A tyrosine on a beta strand is the landmark of this site on the PH domain of human oxysterol-binding protein-related protein 9. Around it lie several arginines, two tryptophans and an acidic loop.

Target sequence: ASIMEGPLSKWTNVMKGWQYRWFVLDYNAGLLSYYTSKDKMMRGSRRGCVRLRGAVIGIDDEDDSTFTITVDQKTFHFQARDADEREKWIHALEETIL

The starting binder is an antibody Fv: VH: EVQLVESGGGLVQPGKSLKLSCEASGFKFKKKEMHWVRQAPGRGLESVAYINSEGDVTKYADAVKGRFTVSRDNAKNLLFLQMNILKSEDTAMYYCARDQGDLKYWGQGTMVTVSS VL: DIQMTQSPSSLPASLGDRVTINCQASQDIYGNLNWYQQKPGKAPKLLIYYTSYLEDGVPSRFSGSGSGRDSSFTISSLESEDIGSYYCQQQYDLLVTFGPGTKLEIK

Co-folded model of the target and the binder:
Amino acid sequence: ASIMEGPLSKWTNVMKGWQYRWFVLDYNAGLLSYYTSKDKMMRGSRRGCVRLRGAVIGIDDEDDSTFTITVDQKTFHFQARDADEREKWIHALEETIL
Amino acid sequence: EVQLVESGGGLVQPGKSLKLSCEASGFKFKKKEMHWVRQAPGRGLESVAYINSEGDVTKYADAVKGRFTVSRDNAKNLLFLQMNILKSEDTAMYYCARDQGDLKYWGQGTMVTVSS
Amino acid sequence: DIQMTQSPSSLPASLGDRVTINCQASQDIYGNLNWYQQKPGKAPKLLIYYTSYLEDGVPSRFSGSGSGRDSSFTISSLESEDIGSYYCQQQYDLLVTFGPGTKLEIK
């Protein structure tokens, strides 16, 4: 398929912490978009996006549920529900970056 | 396997103090935010406190502000709730729970009874 | 704090019924709404996270929906094992809050 989508928790800030967002990975466009809900995605009301050209995926050996994406000197922090879900997302993101 | 085990509950008189513990295993405790949630007998769930992974950000329900203190020892995988100036309305089962954007993992709870 | 309301407070139902529980937050929580089932003497069990996603191992007869401040939880065909209390819970703030609960009983 040309896209992968689903919920992930994203770090927002120290006041709100981890918040679920609906993510859409467009393999062909190299773009990871996120929405505050799936309903917002269906209406085209995007919350933000991450351009994946030149992105670097980071993992923490001590936390098997989190990962980062660093691009243009900005780092985005994500949390999956478990290690398997993290690996699915990392695999898809790495395939897209190539 | 993720496990959370609360301890330290018991019968105490009003005005006294009690310290609860929650021992975590099966995950990187120091990387996870934690909650204390309580439930009075026959009543609903009530959030008590939040603590971030480093322990430097805490939040409390209004009913316990100034009396309860949440803390953690990441080297020992322990979460604490210091309960001071206990009142009869603090009588409840106390649970610890791990935050992941939801509360999937809970302990079994420890019962605190505040009675004269 | 974000206040949560929940209705009905008590829900007597027959096996096979479709049951719906409603939940409302005092402000928009942007889909950060979870549902829990609790059996007497047990810790709560997560059923649904992020408004509509089933936790692993939860039967497909359970579902959730909602937007903005409003959410609902549905059991498509009630089974005897579904008896218990149900809570909605917002995760938008660091300090989470729960709805007052709905006690589901067989009549």

Numbering runs sequentially along each chain, not by an antibody scheme. Every structure and outcome here is a computational prediction, and none comes from an assay.

## Step 1: light-chain D93S

D93S removes a negative charge from CDR-L3, where Asp93 has no known partners because the starting design cannot be reliably placed on the target. The mutation is predicted to diminish binding. Placement stays uncertain, so contacts offer no explanation.

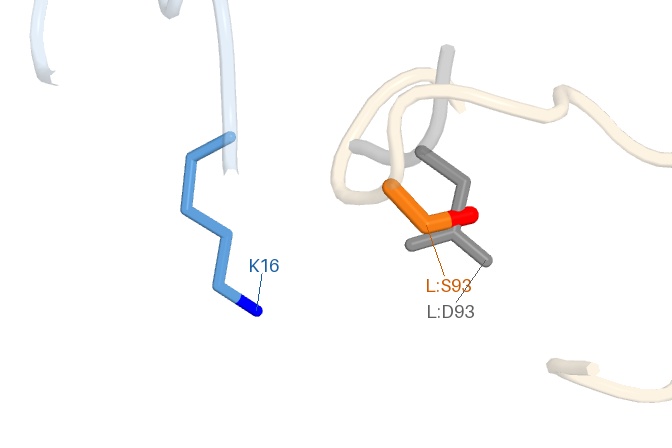
Light-chain D93S near target Lys16, with the old side chain gray, the new one orange and the target blue. Throughout, dashed lines are the polar contacts of just the one model drawn; the text follows the consensus of the predictions, so the two can differ.

## Step 2: light-chain Y30E

Y30E puts an acid in place of CDR-L1 Tyr30, whose contacts are likewise unknown. Predicted binding gets a boost, and this becomes the running best. The complex now has a credible geometry, with Glu30 against target Thr36 and salt-bridged to target Arg21. Complementary charge probably helps orient the antibody.

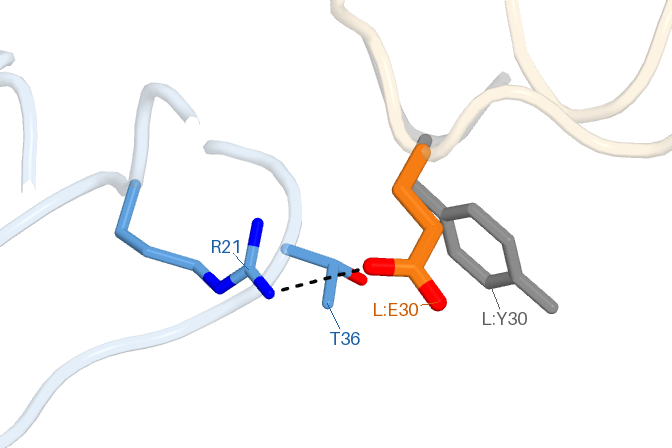
Light-chain Y30E with target Arg21 and Thr36.

## Step 3: light-chain N32F

N32F replaces a CDR-L1 asparagine that hydrogen-bonds to target Gln19 and the backbone of target Tyr20. This is predicted to diminish binding sharply, and no dependable placement survives. The phenylalanine ring cannot make those bonds and may be too bulky.

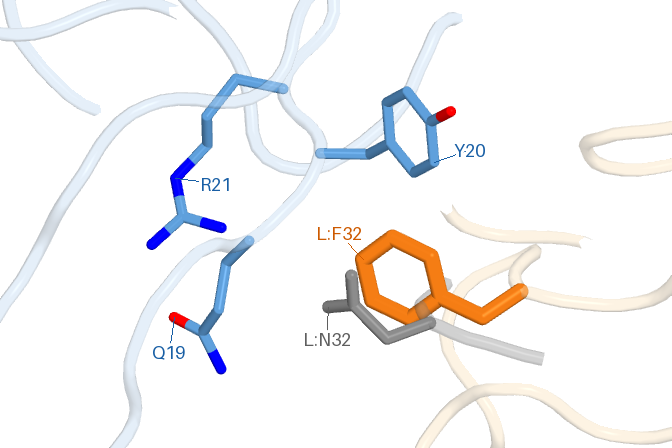
Light-chain N32F with target Gln19, Tyr20 and Arg21.

## Step 4: heavy-chain K28P

In CDR-H1, K28P changes a lysine resting against target Glu62. Proline is predicted to boost binding and is carried forward. It touches target Glu62 and Asp63, while heavy-chain Lys31 settles against target Asp60. A stiffer loop may present the neighboring lysines better.

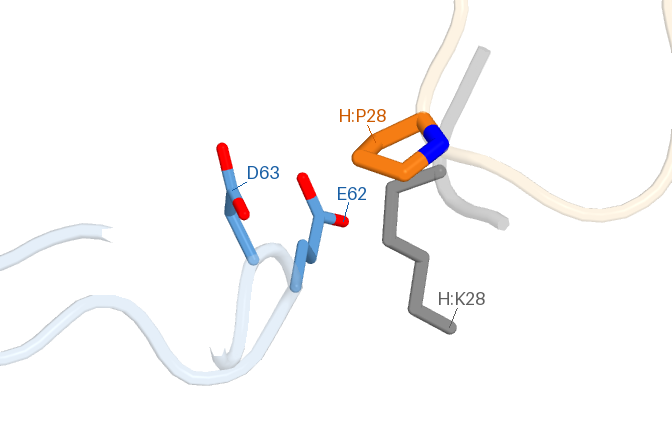
Heavy-chain K28P with target Glu62 and Asp63.

## Step 5: light-chain G31K

G31K adds a long, positive side chain where CDR-L1 Gly31 only grazes target Thr36. Predicted binding diminishes. Lys31 reaches target Ser37, but light-chain Glu30 and Asn32 lose their bonds to target Arg21 and Tyr20, and heavy-chain Lys32 loses one to target Ser65. The added bulk seems to shift the interface.

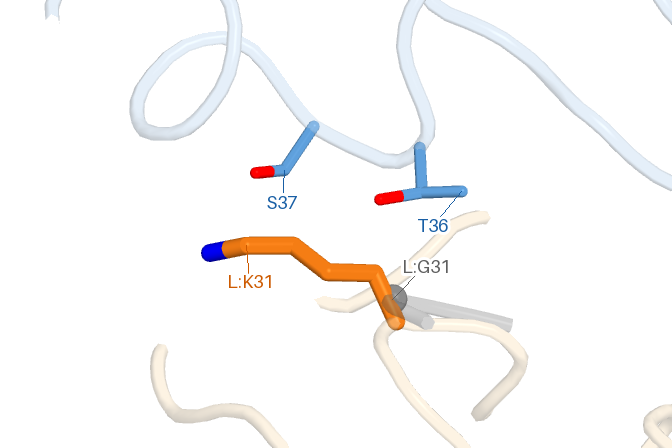
Light-chain G31K with target Thr36 and Ser37.

## Step 6: light-chain G31Y

G31Y puts a ring on that same glycine beside target Thr36. It too is predicted to diminish binding. Tyr31 meets target Thr36, Ser37 and Lys40, yet the same light-chain Glu30 and Asn32 bonds disappear. Two different large residues paying the same price suggests that glycine's smallness matters.

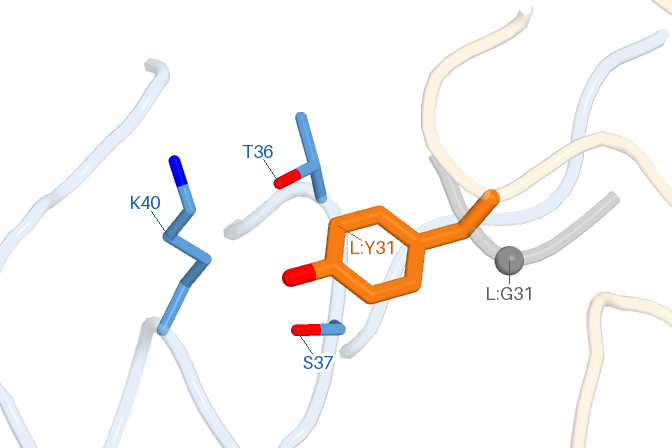
Light-chain G31Y with target Thr36, Ser37 and Lys40.

## Step 7: light-chain Y49K

Y49K alters a framework tyrosine lying against target Tyr20 and Arg81. The prediction is diminished binding. Lys49 still touches Tyr20 but brings positive charge close to Arg81, which trades salt bridges with heavy-chain Asp102 and light-chain Glu55 for one with light-chain Asp56. Repulsion is the likely culprit.

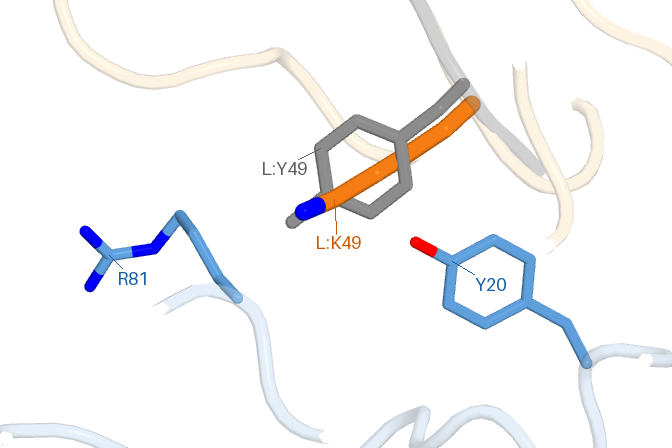
Light-chain Y49K with target Tyr20 and Arg81.

## Step 8: heavy-chain K31W

K31W replaces a CDR-H1 lysine that salt-bridges to target Asp60 and touches target Glu62. Tryptophan is predicted to diminish binding. It merely brushes target Asp60 and Asp63, and heavy-chain Lys30 loses its bridge to Glu62. This acidic loop apparently prefers positive charge to aromatic bulk.

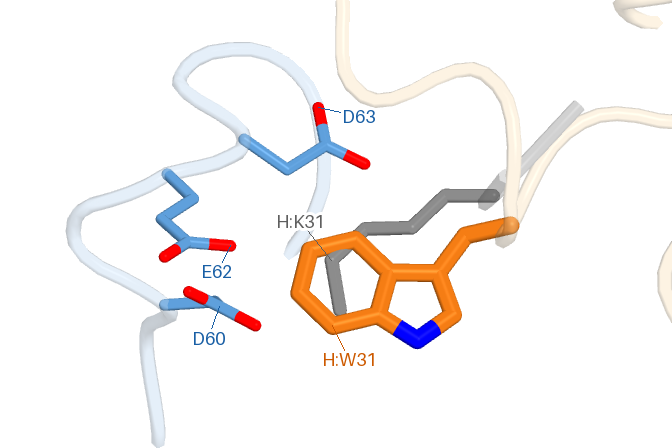
Heavy-chain K31W with target Asp60, Glu62 and Asp63.

## Step 9: heavy-chain D102N, light-chain Y92F and L94Q

D102N neutralizes a CDR-H3 aspartate bonded to target Tyr20 and Arg81. In CDR-L3, Y92F changes a tyrosine contacting target Lys16 and Gln19, and L94Q changes a leucine against target Met15 and Lys16. Together they are predicted to diminish binding greatly. The complex becomes too uncertain to read, and no single mutation can be blamed.

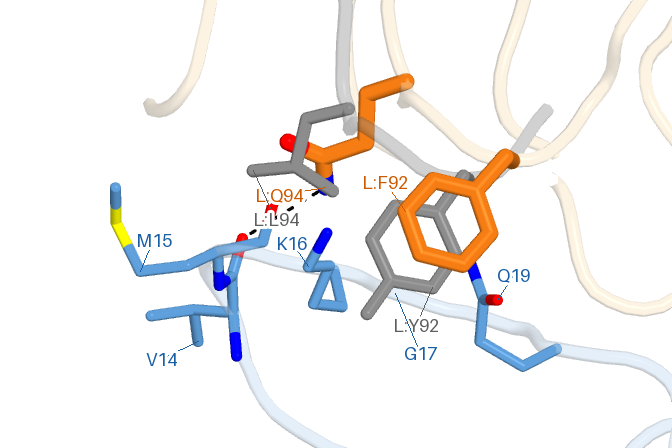
Light-chain Y92F and L94Q with target Met15, Lys16 and Gln19.

## Step 10: light-chain Y49W

Y49W enlarges the ring that lies against target Tyr20 and Arg81. Predicted binding is essentially unchanged, so the running best keeps tyrosine. Trp49 holds both contacts and adds target Pro7. Given the lysine result, this position seems to suit an uncharged aromatic, with no reward for extra size.

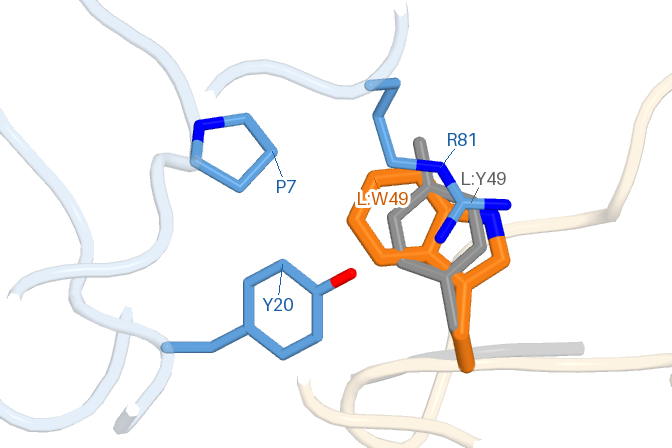
Light-chain Y49W with target Pro7, Tyr20 and Arg81.

## Step 11: light-chain Y50F

Y50F strips the hydroxyl from a CDR-L2 tyrosine that touches target Pro7, Tyr20 and Arg21 and hydrogen-bonds to the backbone of target Trp22. The mutation is predicted to boost binding and joins the running best. Phe50 extends its packing to target Trp22 and Thr36, while heavy-chain Lys31 gains a bridge to target Glu62. Better seating of the ring may outweigh the lost bond.

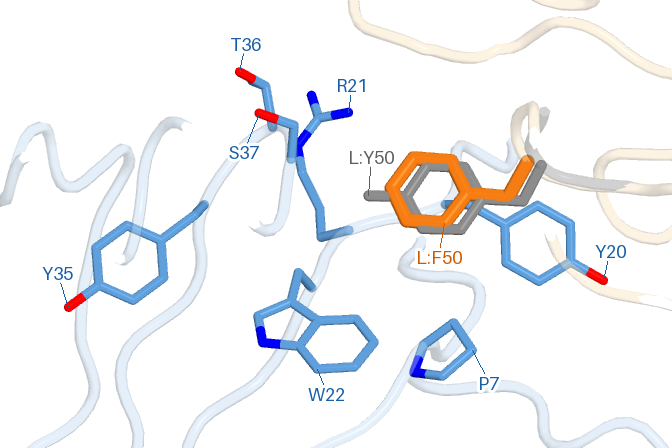
Light-chain Y50F with target Pro7, Tyr20, Arg21, Trp22 and Thr36.

## Step 12: heavy-chain D102A

D102A removes the aspartate's hydrogen bond to target Tyr20 and its salt bridge to target Arg81. The result is a predicted boost in binding, and alanine stays. Ala102 makes no lasting contact, but heavy-chain Gln100 now engages target Ser65, Gln79 and Ala80, and heavy-chain Lys104 no longer sits close to Arg81. The benefit probably comes from CDR-H3 rearranging.

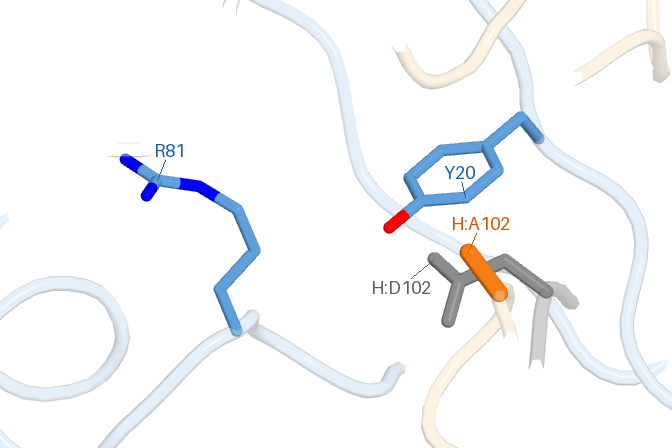
Heavy-chain D102A with target Tyr20 and Arg81.

## Step 13: heavy-chain P28K, G101M and K104D

P28K restores lysine where proline touches target Glu62 and Asp63. In CDR-H3, G101M replaces a glycine skimming target Tyr20 and Gln79, and K104D reverses the charge of a lysine with no steady partner. The set is predicted to boost binding, and all three are kept.

Met101 nestles among target Leu8, Tyr20, Gln79, Ala80 and Arg81, its backbone hydrogen-bonding to Tyr20 and Gln79. Asp104 salt-bridges to Arg81, and Lys28 touches only Glu62. Filling space and matching charge plausibly both help, though neither is tested alone.

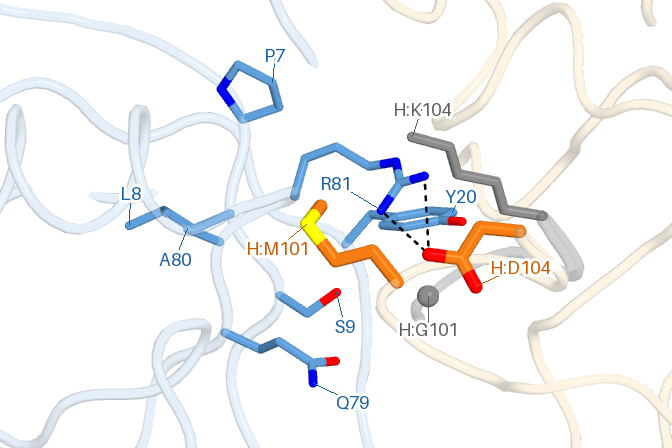
Heavy-chain G101M and K104D with target Leu8, Tyr20, Gln79, Ala80 and Arg81.

## Step 14: heavy-chain K32R

K32R swaps a CDR-H1 lysine that salt-bridges to target Asp63 and hydrogen-bonds to target Ser65. Binding is predicted to hold about level, and lysine remains. Arginine makes the same bonds, suggesting that either positive side chain serves.

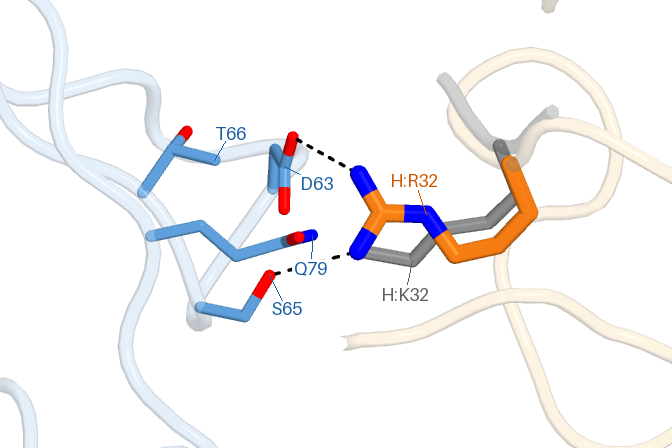
Heavy-chain K32R with target Asp63 and Ser65.

## Step 15: light-chain Y53V

Y53V shrinks a CDR-L2 tyrosine resting on target Pro7 and Trp22. Valine is predicted to boost binding and is retained. It touches only Pro7, but light-chain Tyr49 now reaches that proline too, and light-chain Phe50 reaches target Ser37. The smaller residue may let its neighbors sit closer.

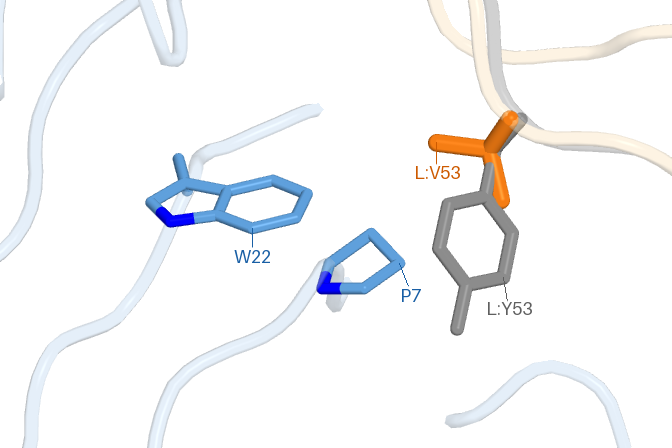
Light-chain Y53V with target Pro7 and Trp22.

## What this target wants

The best design overall carries light-chain Y30E, Y50F and Y53V with heavy-chain G101M, D102A and K104D. It is predicted to bind far better than the start, through a confidently modelled interface.

Final sequence: VH: EVQLVESGGGLVQPGKSLKLSCEASGFKFKKKEMHWVRQAPGRGLESVAYINSEGDVTKYADAVKGRFTVSRDNAKNLLFLQMNILKSEDTAMYYCARDQMALDYWGQGTMVTVSS VL: DIQMTQSPSSLPASLGDRVTINCQASQDIEGNLNWYQQKPGKAPKLLIYFTSVLEDGVPSRFSGSGSGRDSSFTISSLESEDIGSYYCQQQYDLLVTFGPGTKLEIK

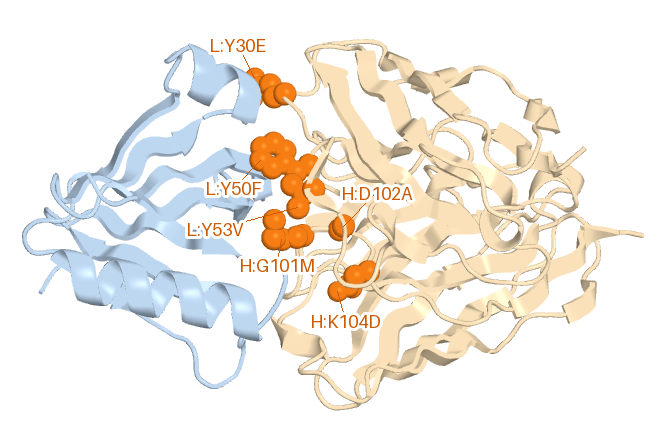
The final complex, with the target pale blue, the binder pale orange and side chains that differ from the start as orange spheres.

The predictions favor surrounding target Tyr20 with both nonpolar and polar partners. Light-chain Tyr49 and Phe50 and heavy-chain Met101 supply packing, with a compact light-chain Val53 nearby, while light-chain Asn32, Asn34 and Gln91 supply hydrogen bonds. Light-chain Tyr92 and Leu94 cover the target loop around Lys16.

They also favor matched charges. Positive side chains at heavy-chain positions 30 to 32 face target Asp60, Glu62 and Asp63. Heavy-chain Asp104 and light-chain Glu55 pair with target Arg81, and light-chain Glu30, first paired with target Arg21, ends up bridging to target Arg47.

They disfavor bulk at light-chain positions 31 and 32, lysine at light-chain 49 and tryptophan at heavy-chain 31. Not every polar bond is worth preserving, though: at light-chain 50 and heavy-chain 102, predicted binding improves when the bonding group is removed.